# A minibinder on the helical face of a mycobacterial MerR-type protein

The surface this binder covers is mostly helical, with arginines standing among leucine, glutamine and histidine side chains and a short strand along one edge. It belongs to an HTH merR-type domain-containing protein from Mycobacterium. The 89-residue binder meets it with a beta sheet and the adjoining loops.

Target sequence: MYGISVAAELAGTGAQSLRLYERHGLVTPARSDGGTRRYSADDLARLRRITELVAAGVNLAGVARILNLEDDNAALRADIMRLQAGKRSRGSGSKARRGKTARDKHSST

Starting binder sequence: MKEKIKKLLELSKKYLDSEEVIEEVMKNAKEIASLPEPKAVSVTGFKGGKLVVVDIVLDINGKVWFYFYDADDPDNEEQVDIPKEEVLQ

Predicted complex (target, then binder):
Amino acid sequence: MYGISVAAELAGTGAQSLRLYERHGLVTPARSDGGTRRYSADDLARLRRITELVAAGVNLAGVARILNLEDDNAALRADIMRLQAGKRSRGSGSKARRGKTARDKHSST
Amino acid sequence: MKEKIKKLLELSKKYLDSEEVIEEVMKNAKEIASLPEPKAVSVTGFKGGKLVVVDIVLDINGKVWFYFYDADDPDNEEQVDIPKEEVLQ
């Protein structure tokens, strides 16, 4: 977890930009008991992506739409990989014992 | 509304010695509130010889947010928001 000063430095921008992005709903850092912002590694990855898109000339409304589409794309790719792993797992027998593919490999392993 | 304006005045006096800097904060807030696109800006000032920062941010809902903090401790801020219409008027 990172404070706003460190997060801004690592994202290549200023603290005022992080406050702006938060007020536009592009990032939602956690808060400590004292109300201090806590940025996760996932938040940093998002901030770097926002900074990159802004540097490419995308306005914040466009950034929001691109991030939503990128999130949807990642979810779809993860679903494809899970289904492909289920096919390989079924063809290979009982080797996969991780719970994430349990539904797709309910064979007697 | 009036409670938030009182809070803005309270925070300005708490964090800034100079009336000229307080006027600069309000000038920047009006400029931000007038822009066609959301922007953020920082204004620096002093309190008792310590460097202070005020971040001014226009949000998606048409509110101008003010964040007051010592420059050496930006995670410890106090904040207030004002509708941009009140900032402009």

The target's Gln16, Arg19, Leu20, Arg23 and His24 form the helical patch, while its Gly3, Ile4, Thr36 and Arg37 lie under a binder loop. All structures and effects here come from a prediction model, not from measurement, and real binding may differ. Every replacement is in the binder, and each variant is made from and compared with the working design, the best one so far.

## The sheet and loops facing the arginines

Changing tryptophan 65 to glutamate has a roughly neutral influence on predicted binding. On the binder's third strand, Trp65 lies against the target's Arg23, and glutamate keeps that contact while adding a salt bridge. The binder's Pro38 also reaches the target's Leu60, but its Tyr67 loses a hydrogen bond to Arg23. Gains and losses may cancel, and the starting binder remains the working design.

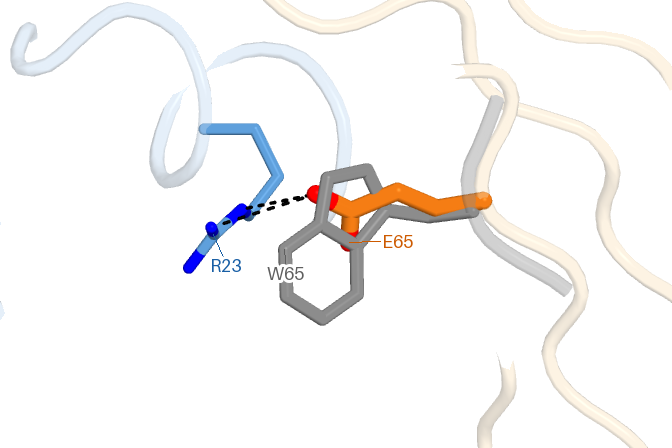
Tryptophan 65 to glutamate beside Arg23, with the old side chain in gray, the new one in orange and target residues in blue. Throughout, dashed lines are the polar contacts of just the one model drawn; some don't hold up in repeat predictions, and the text doesn't count them.

With proline 38 to threonine and tyrosine 67 to glutamine, modelled binding deteriorates sharply. The binder's Pro38 normally rests on the target's His24 from a loop, while Tyr67 lies along the target's Arg19 and hydrogen bonds to Arg23. The model cannot place this variant reliably, so there are no new contacts to read. Losing either the rigid proline or the aromatic ring could be responsible.

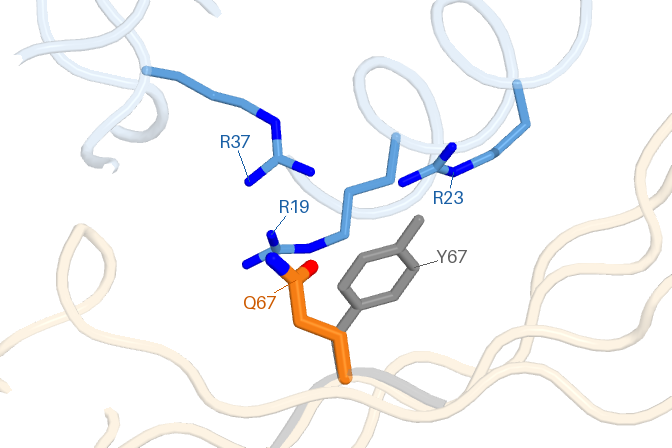
Tyrosine 67 to glutamine, overlaid on the working design's pose, with the target's Arg19, Arg23 and Arg37.

Changing glutamate 77 to tryptophan likely leaves the interface far worse. From its loop, the binder's Glu77 forms salt bridges with the target's Arg19 and Arg37. A bulky, uncharged ring cannot supply these, which may be why no dependable complex emerges.

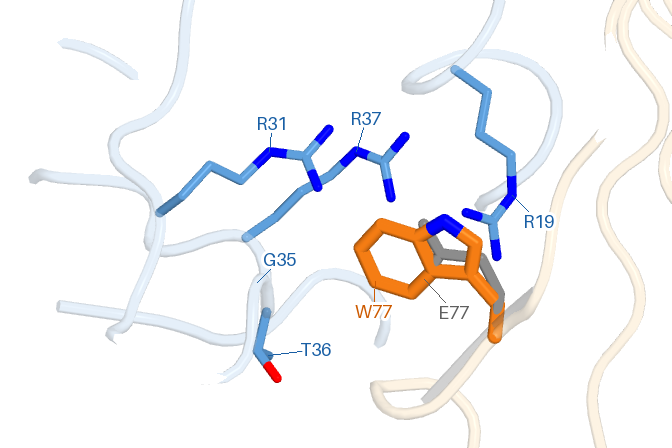
Glutamate 77 to tryptophan, overlaid on the working design's pose, near the target's Arg19, Thr36 and Arg37.

Together, leucine 58 to alanine and glutamine 79 to lysine are predicted to make a much looser binder, with no trustworthy pose. On the binder's second strand, Leu58 hydrogen bonds to the target's His24 through its backbone, which alanine could also do. Gln79, on the fourth strand, only grazes the target's Arg23 and Arg37. Lysine would bring positive charge toward both, so repulsion is plausible, though the pair does not isolate it.

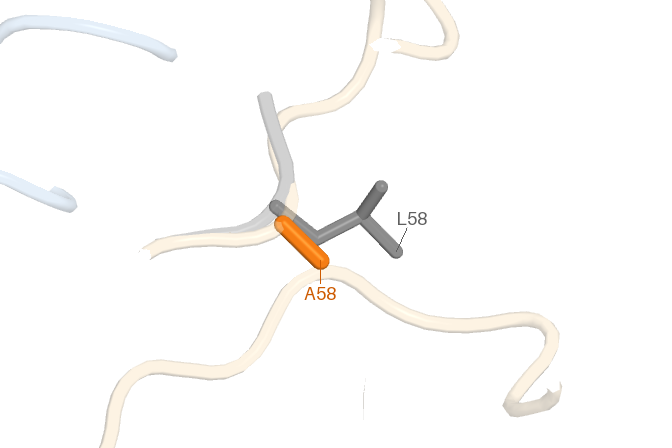
Leucine 58 to alanine, overlaid on the working design's pose, with no target residue near enough to draw.

Changing valine 57 to methionine impairs computed binding. Val57, on the binder's second strand, fits against the target's Arg19, Leu20 and Arg23. Methionine no longer reaches Arg23, and the binder's nearby Asp55 stops packing against Arg19. A short, branched side chain seems to suit this space better than a long, flexible one.

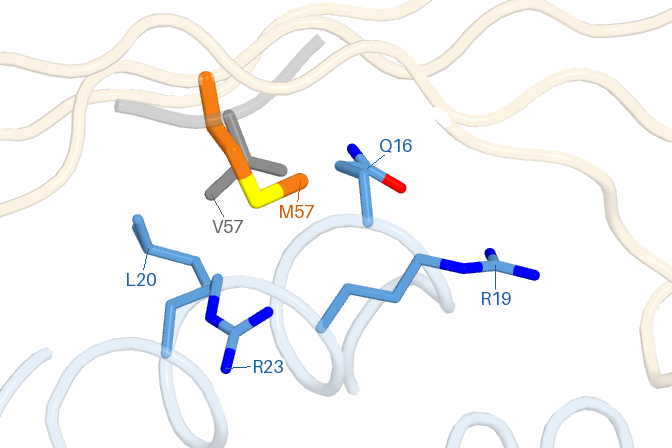
Valine 57 to methionine among the target's Gln16, Arg19, Leu20 and Arg23.

## The loop beside the target's Ile4 and Arg37

Per the model, proline 74 to alanine probably boosts affinity, and this variant becomes the working design. The binder's Pro74 touches the target's Ile4 and makes a backbone hydrogen bond to Arg19. Alanine keeps the bond and gives up the Ile4 contact, so the contacts do not explain the gain. One possibility is that the loop settles more comfortably without proline's constraint.

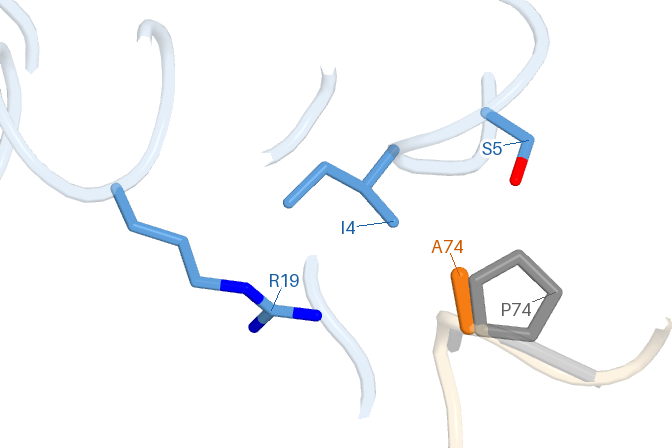
Proline 74 to alanine near the target's Ile4, Ser5 and Arg19.

Changing glutamate 77 to alanine strongly disfavors binding in the model. The salt bridges to the target's Arg19 and Arg37 vanish, and alanine finds no lasting contact. The binder shifts, its Asp55 no longer packing on Arg19 nor its Val57 on Arg23. Since small and large uncharged side chains both fare badly here, the negative charge is probably what matters.

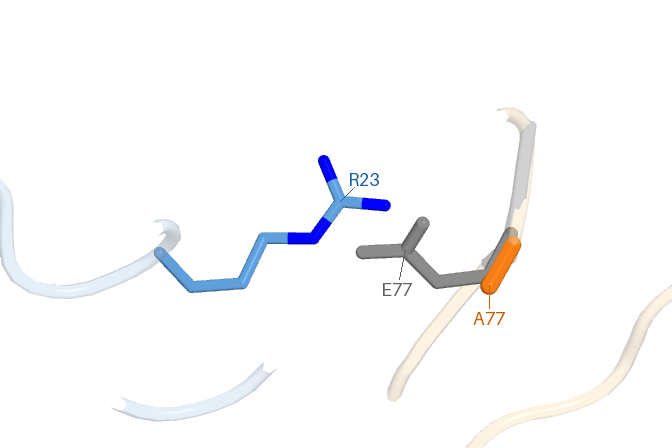
Glutamate 77 to alanine, with the earlier binder overlaid on the variant's pose and the target's Arg23 drawn.

After tyrosine 67 to tryptophan and aspartate 75 to glutamate, predicted binding deteriorates. Tryptophan lies against the target's Arg19 and Arg23 but lacks tyrosine's hydrogen bond to Arg23. In the loop, glutamate preserves aspartate's contacts with the target's Gly3 and Thr36 and its hydrogen bond to the Ile4 backbone, and also packs against Ile4. Meanwhile the binder's Ala74 loses its bond to Arg19. The larger side chains may be trading well-aimed hydrogen bonds for less useful contact.

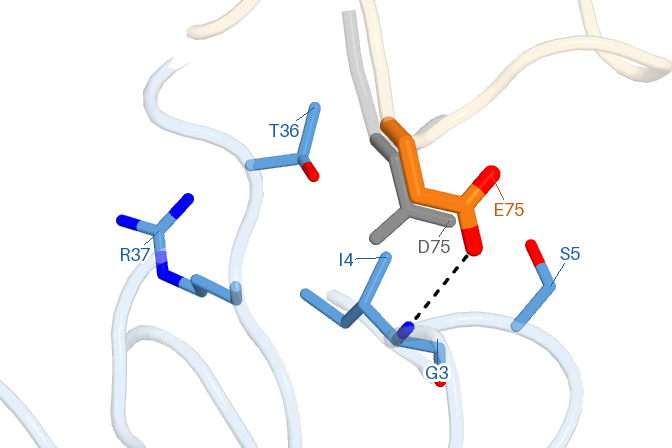
Aspartate 75 to glutamate with the target's Gly3, Ile4, Ser5, Thr36 and Arg37.

## The third strand and the flanking loops

With tryptophan 65 to phenylalanine, the interface is likely about as good as that of the working design, which stays unchanged. The smaller ring still rests on the target's Arg23. Taken with the glutamate variant, this suggests that the position does not depend on tryptophan's size.

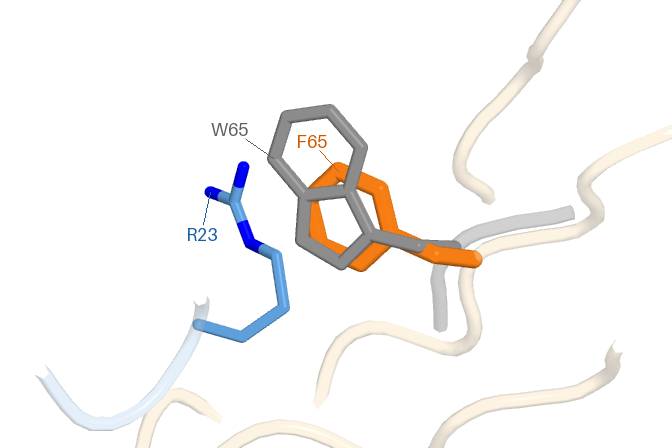
Tryptophan 65 to phenylalanine against the target's Arg23.

Combining lysine 39 to arginine with alanine 74 to glutamate is expected to make a far looser binder. Either side chain at loop position 39 merely brushes the target's Leu20. The binder's Glu74 keeps the backbone bond to the target's Arg19 and adds packing and a hydrogen bond with Ser5. These contacts do not account for the decline, a reminder that an extra hydrogen bond need not mean a better design.

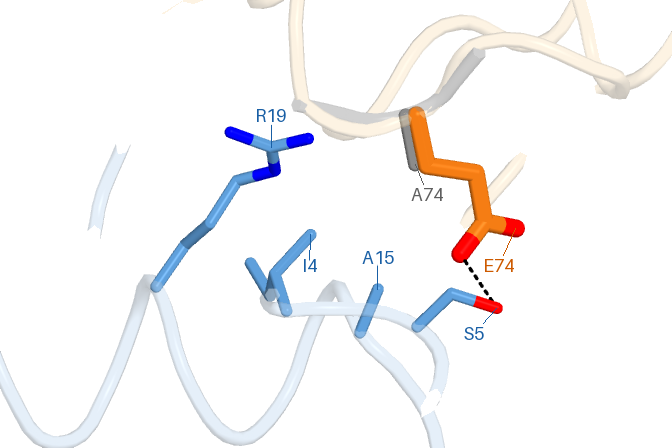
Alanine 74 to glutamate near the target's Ile4, Ser5, Ala15 and Arg19.

Pairing glutamate 37 to isoleucine with tyrosine 67 to serine greatly impairs modelled binding. The binder's Glu37, in a loop, only skims the target's Asn59, and isoleucine makes no stable contact. Serine still touches the target's Arg19 but loses the hydrogen bond to Arg23. The binder's Leu58 regains its backbone bond to His24, evidently not enough to compensate. The missing tyrosine is a likely cause, though either replacement could contribute.

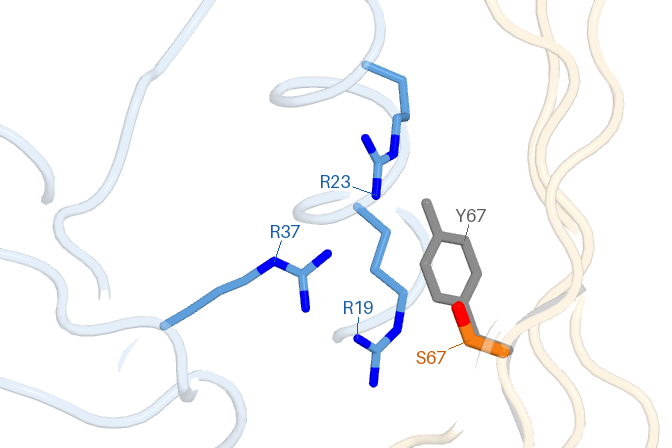
Tyrosine 67 to serine with the target's Arg19, Arg23 and Arg37.

According to the model, proline 38 to leucine with tyrosine 69 to glutamine probably lowers affinity. Leucine still meets the target's His24, but the binder's Ile60 loses touch with that histidine. On the third strand, glutamine offers the target's Arg19 a hydrogen bond in place of tyrosine's packing. Aromatic rings sit well against arginine's flat, charged end, so that exchange may be a poor one, though the loop change could matter too.

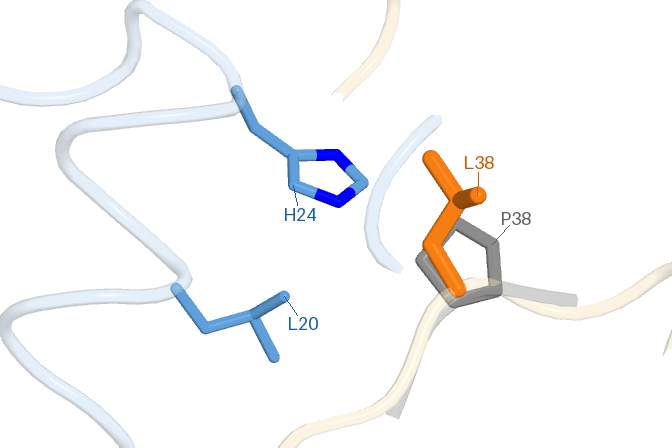
Proline 38 to leucine beside the target's Leu20 and His24.

## The margins of the interface

Together, leucine 58 to alanine and glutamine 79 to glutamate favor binding in the prediction, and both enter the working design. Leu58 is by now only lightly touching the target's Leu20 and His24, and alanine just grazes Leu20. Glutamate turns a glancing contact into a salt bridge with the target's Arg23. The binder's Val57 gains packing on Arg19, while its Asp59 loses packing on Arg23. The contrast with the earlier alanine and lysine pair points to charge at position 79, although neither replacement is tested alone and position 74 also differs between the two variants.

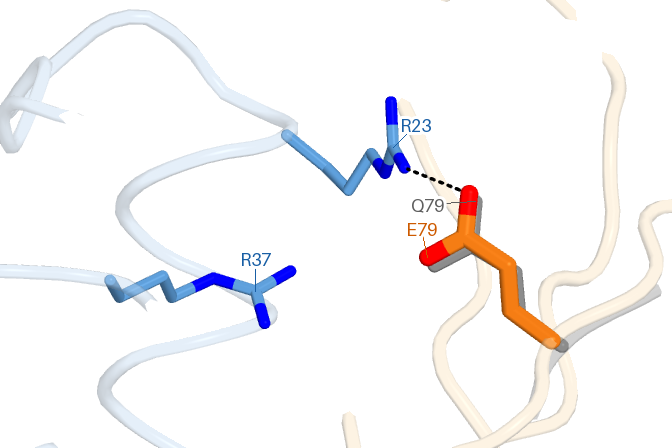
Glutamine 79 to glutamate near the target's Arg23 and Arg37.

After serine 12 to methionine, computed binding remains comparable, and the replacement is not kept. The position is in the binder's first helix, where neither side chain has a persistent contact with the target. Elsewhere, the binder's Glu77 gains packing against the target's Arg19, to no evident effect.

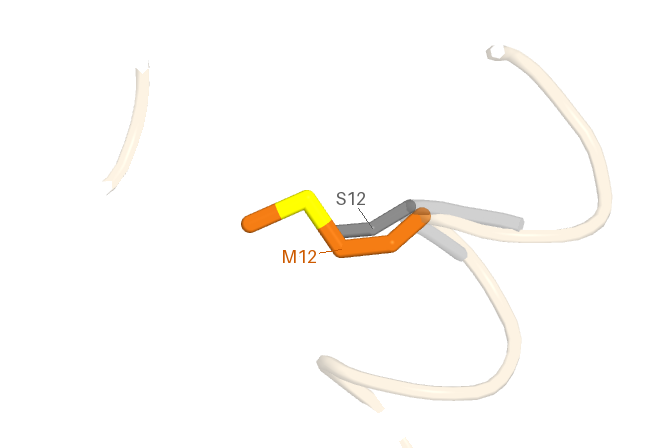
Serine 12 to methionine, with no target residue close enough to show.

Proline 38 to histidine with aspartate 75 to leucine likely gives a much poorer interface, and the model finds no convincing placement. The pair removes the proline that rests on the target's His24 and the aspartate that lies by its Gly3 and Thr36. Leucine's side chain cannot accept the hydrogen bond from the target's Ile4 backbone, which may contribute, but the two effects cannot be separated.

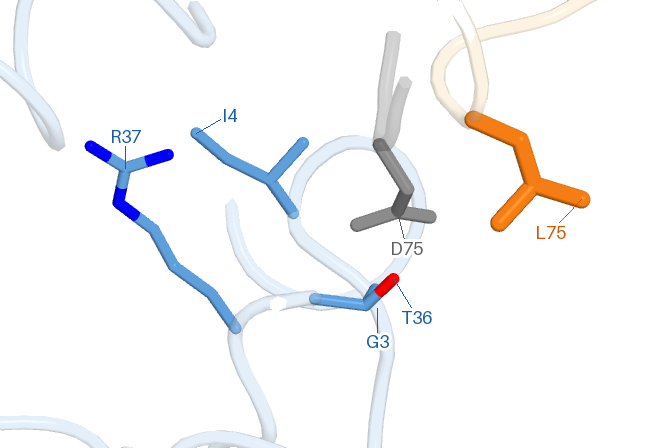
Aspartate 75 to leucine, overlaid on the working design's pose, with the target's Gly3, Ile4, Thr36 and Arg37.

Changing isoleucine 60 to proline is predicted to make a tighter binder, and it is carried forward. Both side chains lie against the target's His24 from the loop after the second strand. With proline, the binder's Ala58 gains a backbone hydrogen bond to His24, and its Glu37 meets the target's Asn59 and hydrogen bonds to the Leu60 backbone. Proline may stiffen the loop in a shape that seats this whole edge better.

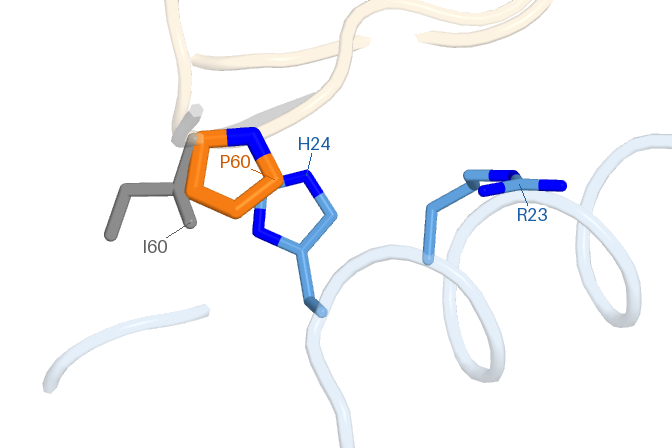
Isoleucine 60 to proline beside the target's Arg23 and His24.

## The sheet over the target's Arg19

Changing tyrosine 67 to aspartate impairs predicted binding. Aspartate still touches the target's Arg19 and forms a salt bridge with it, but the hydrogen bond to Arg23 goes, as does the binder's Asp59 contact with Arg23. This lone replacement suggests that tyrosine's ring and reach are worth more here than another negative charge.

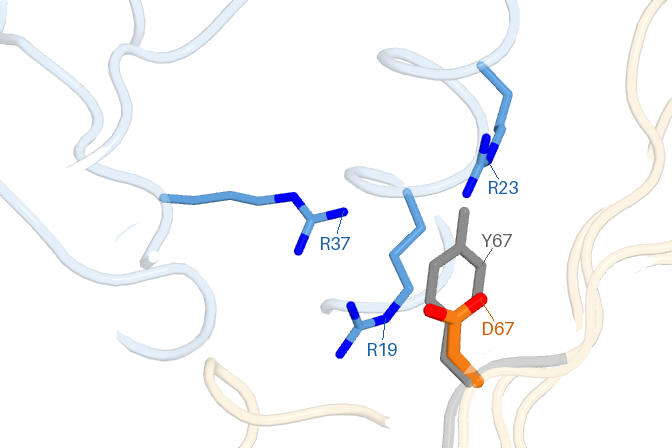
Tyrosine 67 to aspartate with the target's Arg19, Arg23 and Arg37.

In the model, valine 57 to glutamate probably lowers affinity a great deal, leaving no reliable pose. Valine sits against the target's Arg19 and Leu20. Glutamate, like methionine, may be too long for this space, and it also puts a charge beside a nonpolar leucine.

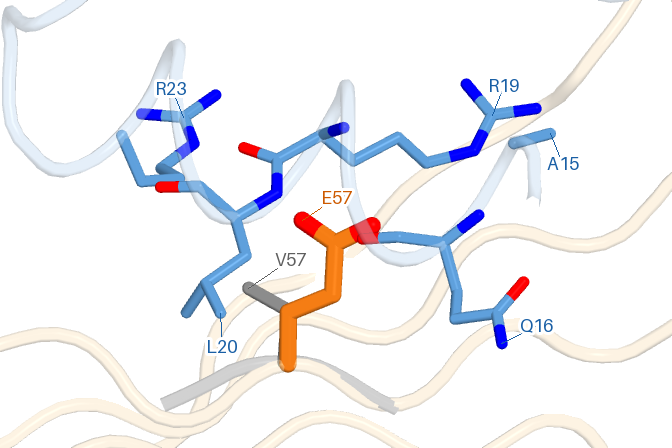
Valine 57 to glutamate, overlaid on the working design's pose, among the target's Ala15, Gln16, Arg19, Leu20 and Arg23.

## What this surface asks of a binder

The best design overall carries leucine 58 to alanine, isoleucine 60 to proline, proline 74 to alanine and glutamine 79 to glutamate. It is predicted to bind far better than the starting binder, and the model is confident in its interface.

Final binder sequence: MKEKIKKLLELSKKYLDSEEVIEEVMKNAKEIASLPEPKAVSVTGFKGGKLVVVDIVADPNGKVWFYFYDADDADNEEEVDIPKEEVLQ

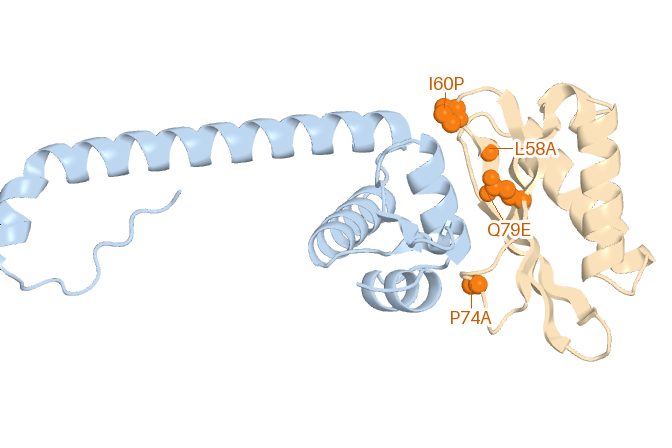
The whole final complex, with the target in pale blue, the binder in pale orange and side chains that differ from the start as orange spheres.

The predictions favor a binder that meets the target's arginines with both acids and aromatic rings, each in its place. The clearest need is an acid at binder position 77, bridging the target's Arg19 and Arg37. The binder's Asp55 also pairs with Arg19, though it is never varied. Glutamate appears preferable to lysine at position 79, but its salt bridge is not among the final model's contacts. Tyrosine suits position 67, where it spans Arg19 and Arg23, and compact, nonpolar valine suits position 57, over Arg19 and Leu20.

In the binder's loops, the predictions favor proline at position 60, against the target's His24, and alanine at position 74. Pro38 and Asp75 look worth keeping, as does Tyr69 on the sheet, though the evidence for these comes only from paired replacements. Position 65 tolerates either aromatic ring tried, or glutamate. The changes to avoid are removing the charge at 77, lengthening the side chain at 57, giving up tyrosine at 67 and probably adding positive charge near the target's arginines. Even an acid is disfavored where it displaces a side chain that already fits.